User: The target is a DUF2283 domain-containing protein from Actinomycetota.

Target sequence: MTLTLGGITFDRVVYDADGDVLYLHVGDPSTAVEFEGVPEGHHVRYAVDGSLVGITLLSPKWLLEHDGEIVLTLPERTIRATDLRPVLAAV

Starting nanobody, numbered sequentially along the chain: QVQLVESGGGLVQVGGSLRLSCVVSGSDFSTYIVGWYRQAPGKRREMVADIGTNGKALYAGSVKGRFTISRDNAKKTSYLQMNNVKPEDTGVYYCRLENYTPYWGQGTQVTVSS

Computed backbone of the complex, before any changes:
């Protein structure tokens, strides 16, 4: 399964329904050498060359139900997601 | 088989301190982000702190300045130092590995009394 958010296509997609956490990665997760928090509380992961290779969305199901969207603020852009049903239903 | 075991919970007075431990087995601990979460009765499990493979830590706003997360890769252990605890810190504390397969511990109870 793949998921595209903010123009980035993630080919590794894992939803943990017990914790309501969505893990997204481009390619091999071991390539991530650094992580940072965004203002909204989610995490992003970077490879050694500075490319964004991973996103961890905290409480995505709850956020969609209560706020109608998930916002993730990056230095270069803002990502908004309003529908993750295919991924969240895979539990 | 990956296992996470939390310990160090208990009763602590408001303003006091407590240190939680999470011992991990069955994995290459050093390659994972480790998180601490908590859940009070009737509430959602919420993030408290995360620590990356390079030791960088992130905190929830409600605990920043009071809690410190650390890790010891040789012992495959993460610690959560809780200082100046408040009644809202009461709950079950869980550790978690950030990976393809989500792994949670069984949790350790922290109760803050006045």
């Amino acid at each position: 399964m793949t998921l595209t958010l903010g123009g980035i296509t993630f080919d590794r997609v894992v939803y943990d329904a017990d914790g309501d956490v969505l893990y997204l990665h481009v390619g091999d997760p071991s390539t991530a050498v650094e992580f940072e928090g965004v203002p909204e509380g989610h995490h992003v992961r970077y490879a050694v060359d500075g490319s964004l290779v991973g996103i961890t969305l905290l409480s995505p199901k709850w956020l969609l139900e209560h706020d109608g969207e998930i916002v993730l603020t990056l230095p270069e852009r803002t990502i908004r997601a309003t529908d993750l049903r295919p991924v969240l239903a895979a539990v | 088989q990956v296992q996470l075991v939390e310990s160090g919970g208990g009763l602590v007075q408001v303003g006091g301190s407590l240190r939680l431990s999470c011992v991990v087995s069955g994995s290459d601990f050093s390659t994972y982000i480790v998180g601490w979460y908590r859940q009070a009765p009737g509430k959602r499990r919420e993030m408290v702190a995360d620590i990356g493979t390079n030791g960088k830590a992130l905190y929830a706003g409600s605990v920043k300045g009071r809690f410190t997360i650390s890790r010891d890769n040789a012992k495959k252990t993460s610690y959560l130092q809780m200082n100046n605890v408040k009644p809202e810190d009461t709950g079950v504390y869980y550790c978690r590995l950030e990976n393809y397969t989500p792994y949670w511990g069984q949790g350790t109870q922290v109760t803050v009394s006045s």

Reply: All structures and binding effects here are computed predictions, not measurements.

User: The first round puts tyrosine in place of the nanobody's Lys56, a CDR2 residue that grazes target Glu34, Phe35 and Glu36. What happens?

Reply: Predicted affinity is lower, so the starting design remains the running best. The variant cannot be placed reliably on the target, which leaves the cause open.

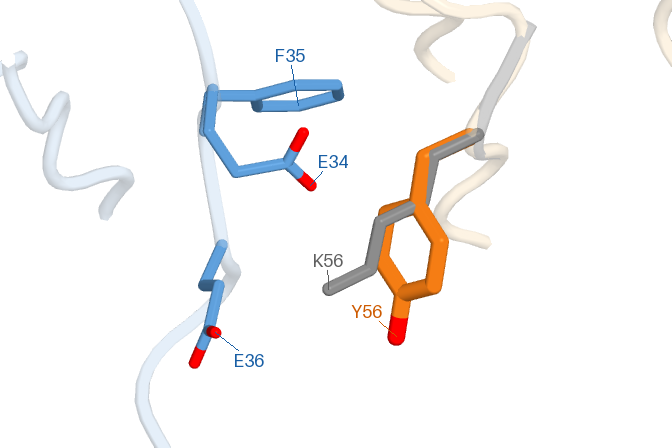
Tyrosine in place of Lys56, overlaid on the earlier pose near target Glu34, Phe35 and Glu36, with the old side chain gray, the new one orange and target residues blue. Dashes in these pictures mark polar contacts in a single prediction; only those that persist from model to model count as bonds in the text.

User: What about glutamate in place of Ile33 in CDR1, with glycine in place of Tyr100 in CDR3? The isoleucine rests against target Phe35 and Arg45, the tyrosine against target Arg12 and Pro29.

Reply: Predicted affinity is higher, and both substitutions enter the running best. Glu33 keeps the contact with target Phe35 and forms a salt bridge with target Arg45. Gly100 only brushes target Val14 and Tyr23, and binder Glu98 loses its hydrogen bond to target Thr56. Charge pairing may help, but neither substitution can be credited alone.

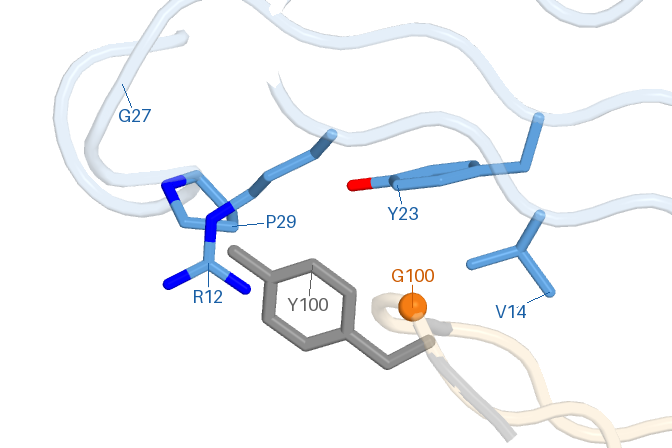
Glycine in place of Tyr100, with target Arg12, Val14, Tyr23 and Pro29.

User: Binder Leu58 in CDR2 lies against target Phe35, Glu36, Gly37 and His43. How does isoleucine do in its place?

Reply: It gives much lower predicted affinity. Isoleucine meets the same residues, and binder Lys56 even gains a salt bridge to target Glu34, so the contacts don't explain the drop.

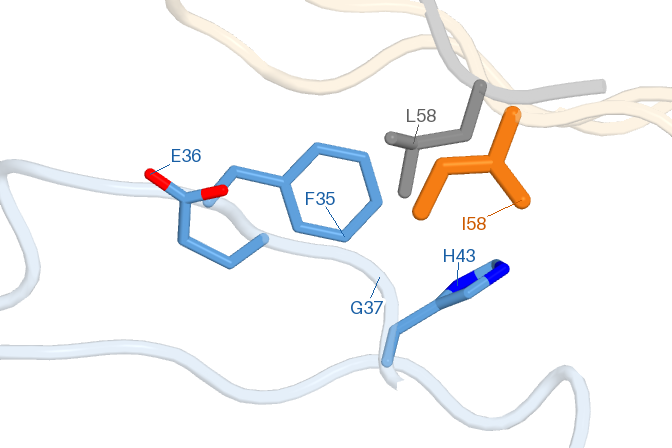
Isoleucine in place of Leu58, beside target Phe35, Glu36, Gly37 and His43.

User: Next is serine in place of Glu33, the partner of target Phe35 and Arg45, plus isoleucine in place of Pro102, which sits in CDR3 against target Asp16.

Reply: The pair lowers predicted affinity. Ser33 still touches target Phe35 but offers target Arg45 a hydrogen bond instead of a salt bridge, while Ile102 meets target Val14 and Tyr23. The nanobody shifts, and its Arg96 loses a salt bridge to target Asp16. Either substitution could be responsible.

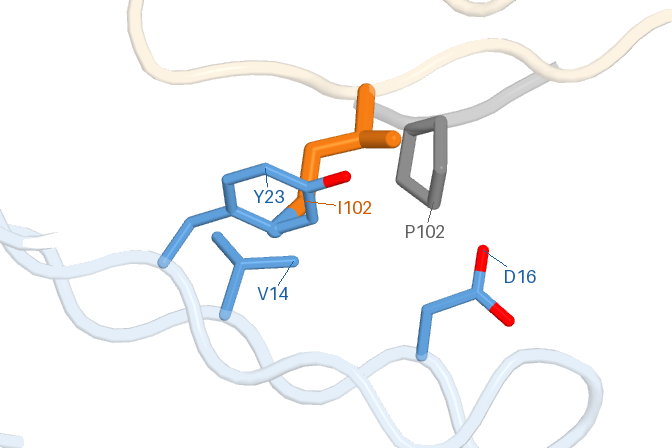
Isoleucine in place of Pro102, with target Val14, Asp16 and Tyr23.

User: And arginine alone in place of Glu33, next to target Phe35 and Arg45?

Reply: Predicted affinity is far lower. No dependable pose emerges, but a positive side chain facing target Arg45 would plausibly turn attraction into repulsion.

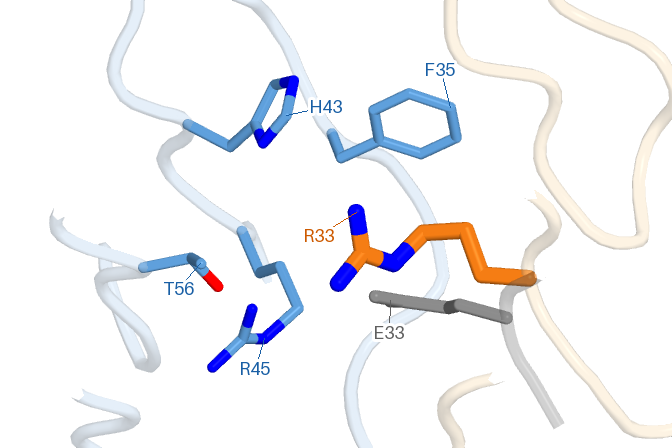
Arginine in place of Glu33, with target Phe35, His43, Arg45 and Thr56.

User: What does leucine in place of Pro102 do, where the proline contacts target Asp16?

Reply: The result is lower predicted affinity. Leucine touches target Asp16 and Tyr23, but binder Arg96 loses its salt bridge to that aspartate, and binder Trp104 leaves target Gly19. Proline's rigid ring may hold the loop in a shape that suits these neighbors.

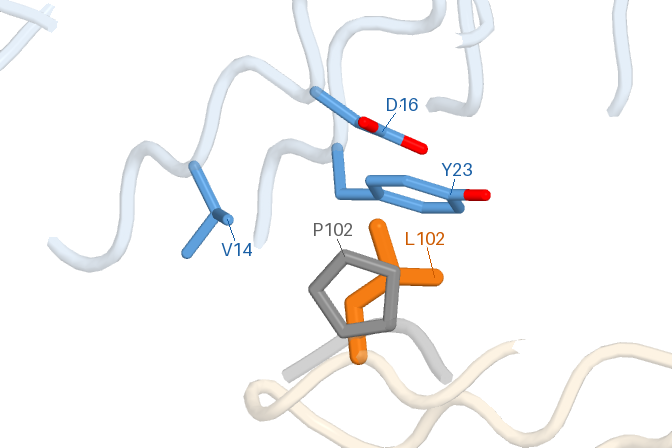
Leucine in place of Pro102, near target Val14, Asp16 and Tyr23.

User: Consider glutamine in place of Glu33 with threonine in place of Leu58. The glutamate pairs with target Arg45, and the leucine covers target Phe35 through Gly37 and His43.

Reply: Together they leave predicted affinity much lower, with no trustworthy placement on the target. Losing the charge at one position or the nonpolar bulk at the other could each matter.

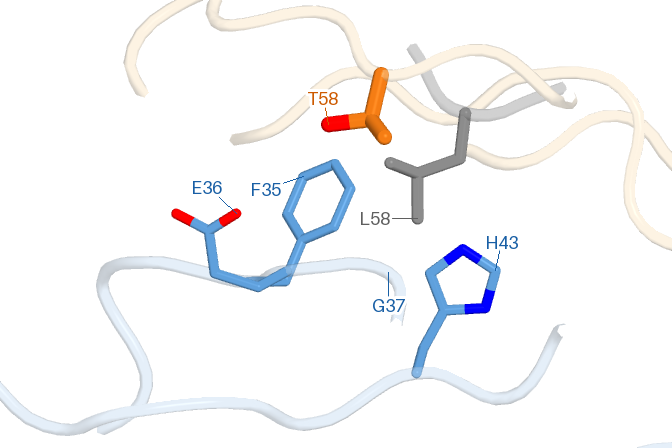
Threonine in place of Leu58, with target Phe35, Glu36, Gly37 and His43.

User: This round has asparagine in place of Arg96 and serine in place of Gly100. The arginine bridges to target Asp16 and leans on target Val21, while the glycine skims target Val14 and Tyr23.

Reply: Predicted affinity is far lower. Ser100 hydrogen-bonds to target Arg12, but Asn96 makes only faint contact with target Tyr23. Losing arginine's reach and charge is a likely cost, though the serine may contribute.

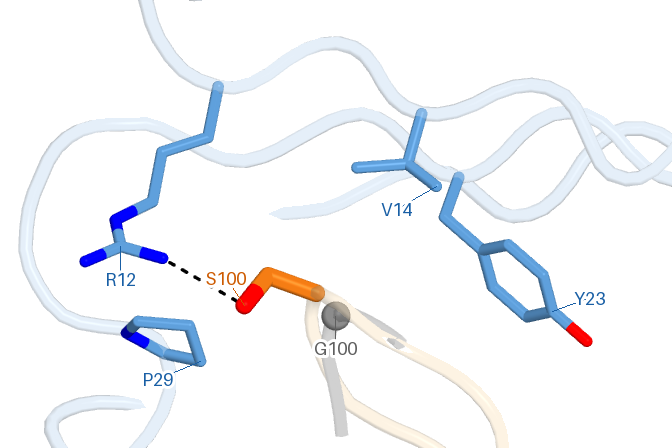
Serine in place of Gly100, with target Arg12, Val14, Tyr23 and Pro29.

User: What if glutamate alone goes in place of Arg96, opposite target Asp16 and Val21?

Reply: That lowers predicted affinity. Glu96 hydrogen-bonds to target Tyr23, while binder Pro102 loses target Asp16 and binder Leu58 loses target Gly37 and His43. An acid cannot replace the salt bridge to aspartate, so both rounds at this position suggest a preference for positive charge.

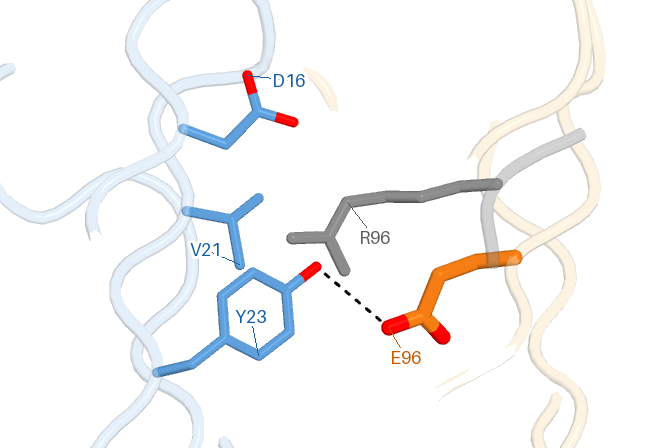
Glutamate in place of Arg96, with target Asp16, Val21 and Tyr23.

User: Binder Asn99 in CDR3 hardly reaches target Tyr23 and Pro29. How does alanine fare in its place?

Reply: Predicted affinity comes out lower. Alanine has no consistent contact with the target. So little contact is lost that the cause is unclear, although asparagine might support the loop's shape.

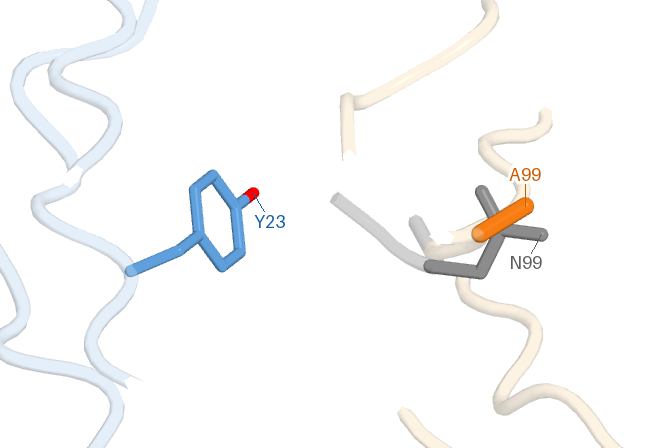
Alanine in place of Asn99, with target Tyr23.

User: How about serine in place of Asp50? This CDR2 aspartate touches target Phe35 and His43, hydrogen-bonding to the histidine.

Reply: With serine, predicted affinity is lower. It keeps target Phe35 but loses both the packing and the hydrogen bond with target His43, probably because it is too short.

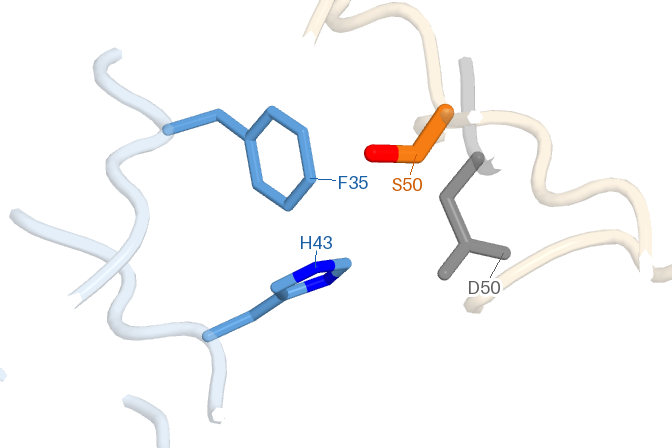
Serine in place of Asp50, beside target Phe35 and His43.

User: And isoleucine in place of Gly52, a CDR2 residue that only just meets target Phe35?

Reply: Predicted affinity is lower. Isoleucine settles against target Phe35, but binder Glu33 loses that ring and binder Asp50 stops packing against target His43. Binder Lys56 also switches its salt bridge from target Glu36 to Glu34. A side chain branching so near the backbone may crowd its neighbors.

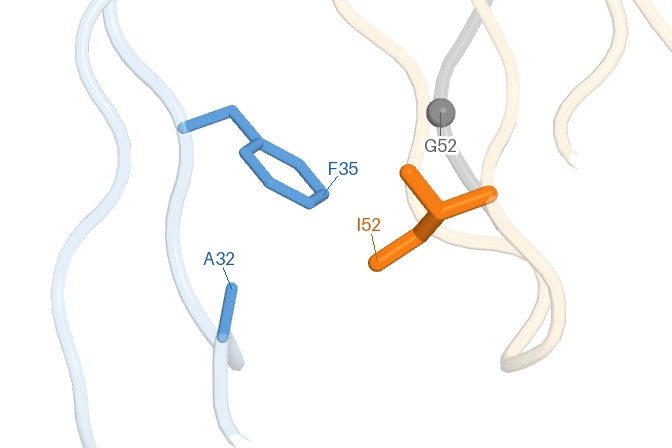
Isoleucine in place of Gly52, with target Ala32 and Phe35.

User: Now take lysine in place of Glu33, which pairs with target Arg45, and arginine in place of Leu58, which spans target Phe35 through Gly37 and His43.

Reply: This variant has far lower predicted affinity and no reliable bound arrangement. Repulsion from target Arg45 would fit the earlier arginine result at binder position 33, but removing Leu58 may be just as costly.

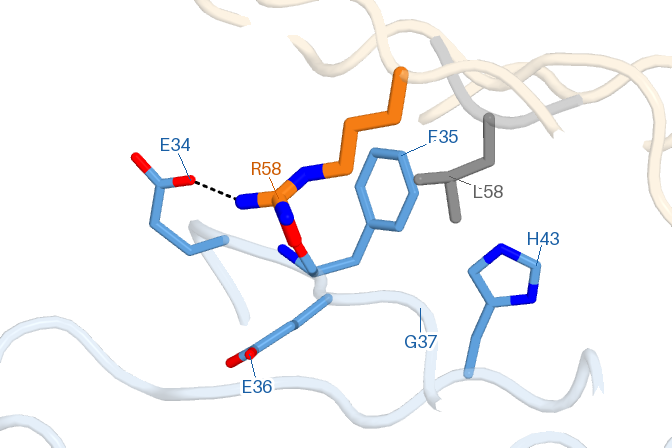
Arginine in place of Leu58, with target Glu34 through Gly37 and His43.

User: What about phenylalanine in place of Gly52, with its glancing contact to target Phe35?

Reply: Predicted affinity is much higher, and Phe52 joins the running best. It lies against both target Phe35 and His43. Binder Glu33 gives up target Phe35, while binder Lys56 now packs against that residue and hydrogen-bonds to its backbone. A flat aromatic ring seems to fit these two target rings in a way isoleucine does not.

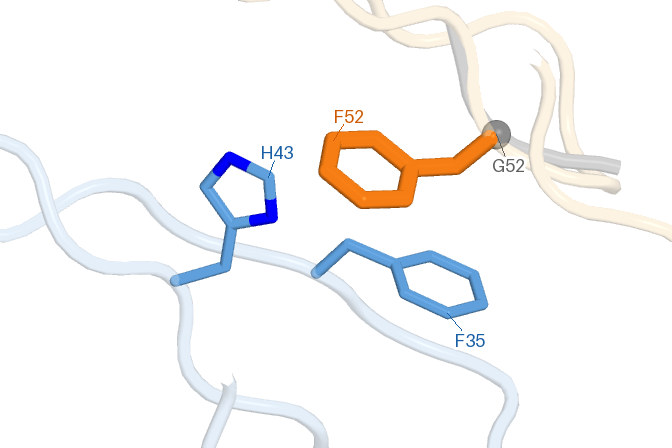
Phenylalanine in place of Gly52, with target Phe35 and His43.

User: Binder Leu58 now touches target Gly37 and His43. What does phenylalanine do in its place?

Reply: It makes predicted affinity far lower. The ring keeps those contacts and adds target Phe35 and Glu36, so wider coverage is not enough. As with isoleucine, its shape may suit this spot less well than leucine's.

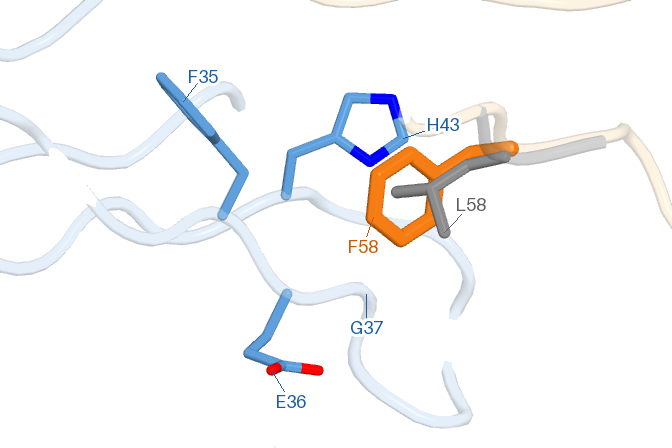
Phenylalanine in place of Leu58, near target Phe35, Glu36, Gly37 and His43.

User: And asparagine in place of Asp50, which rests on target His43 and hydrogen-bonds to it?

Reply: Predicted affinity is higher, making this the running best. Asn50 stays against target His43 without the hydrogen bond, and binder Glu33 loses its salt bridge to target Arg45. The contacts don't account for the gain. Perhaps asparagine keeps the reach that serine lacks while avoiding the cost of burying a charge.

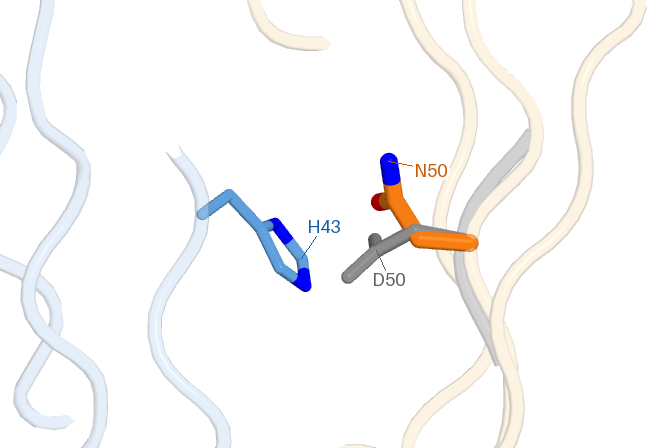
Asparagine in place of Asp50, beside target His43.

User: What follows from tyrosine in place of Glu98, a CDR3 residue lying against target Tyr23?

Reply: Predicted affinity is essentially unchanged, so the running best keeps Glu98. Tyrosine retains target Tyr23 and adds packing and a hydrogen bond with target His25. Binder Glu33 regains its salt bridge, but binder Arg96 loses target Asp16 and Val21, so gains and losses may cancel.

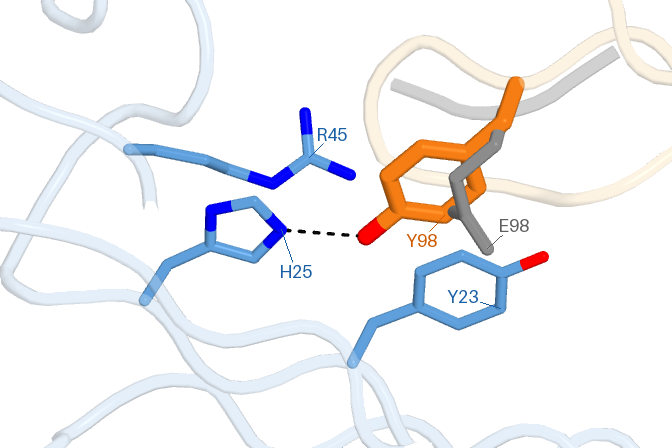
Tyrosine in place of Glu98, with target Tyr23, His25 and Arg45.

User: Suppose methionine goes in place of Phe52, which contacts target Phe35 and His43, and tryptophan in place of Asn99, which grazes target Tyr23 and Pro29.

Reply: Much lower predicted affinity results. Met52 touches target Val33 and Phe35 but misses His43, while Trp99 spreads across target Arg12, Val14, Tyr23 through His25, and Pro29. The nanobody shifts, and its Arg44 and Met47 lose target Ser59 and Leu58, respectively. The missing ring, the added bulk or both could be the cause.

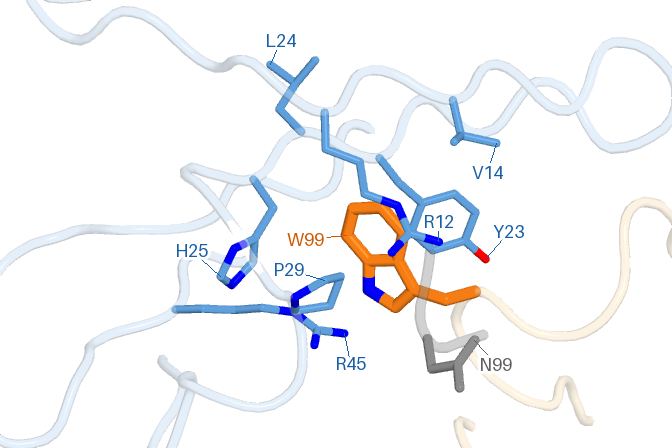
Tryptophan in place of Asn99, with target Arg12, Val14, Tyr23, His25 and Pro29.

User: How about tyrosine in place of Asn99, near target Tyr23 and Pro29, with valine in place of Pro102, which meets target Asp16?

Reply: Predicted affinity is far lower. Tyr99 rests on target Pro29 and Val102 keeps target Asp16, so the contacts offer no clear reason. A change in CDR3 shape is one possibility.

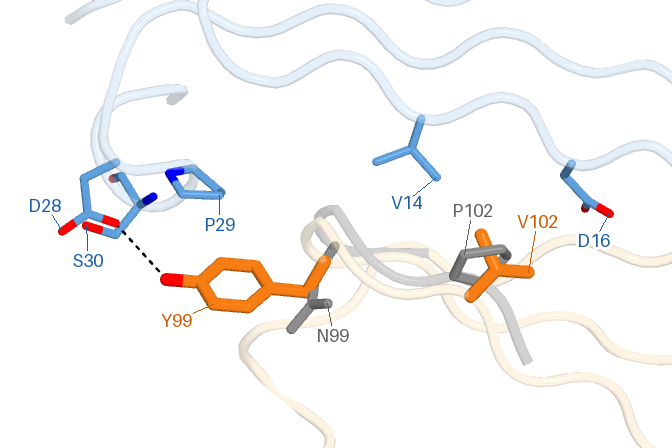
Tyrosine in place of Asn99 and valine in place of Pro102, with target Val14, Asp16 and Pro29.

User: Which design is best overall?

Reply: It carries glutamate in place of Ile33, asparagine in place of Asp50, phenylalanine in place of Gly52 and glycine in place of Tyr100. Its predicted affinity is much higher than the starting nanobody's, and its interface is modelled with confidence.

Its sequence: QVQLVESGGGLVQVGGSLRLSCVVSGSDFSTYEVGWYRQAPGKRREMVANIFTNGKALYAGSVKGRFTISRDNAKKTSYLQMNNVKPEDTGVYYCRLENGTPYWGQGTQVTVSS

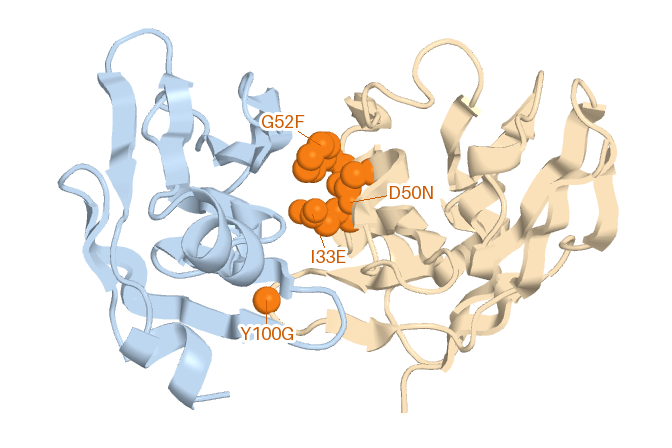
The whole final complex, with the target pale blue, the binder pale orange and the side chains that differ from the start as orange spheres.

User: What does this target want from a binder?

Reply: The predictions favor a CDR2 fitted closely around target Phe35 and His43. On the binder, that means an aromatic ring at 52, the clearest single gain, a neutral amide at 50 and leucine at 58. They also favor keeping binder Lys56, which bonds to the backbone of target Phe35 and pairs with target Glu36.

A second patch centers on target Asp16, met by the binder's positive Arg96, rigid Pro102 and hydrogen-bonding Trp104, while glutamate or tyrosine at binder 98 covers target Tyr23. Framework residues Tyr37, Arg44 and Met47 touch target Val21, Trp62 and Leu58, respectively, though no substitution tests them or binder Trp104. Binder Glu33 and Gly100 are supported as a pair, but the salt bridge to target Arg45 is absent from the best design.

The predictions argue against a positive charge at binder 33, serine at 50, isoleucine at 52, and the tested replacements for binder Lys56, Leu58, Arg96, Asn99 and Pro102, even those that touch more of the target.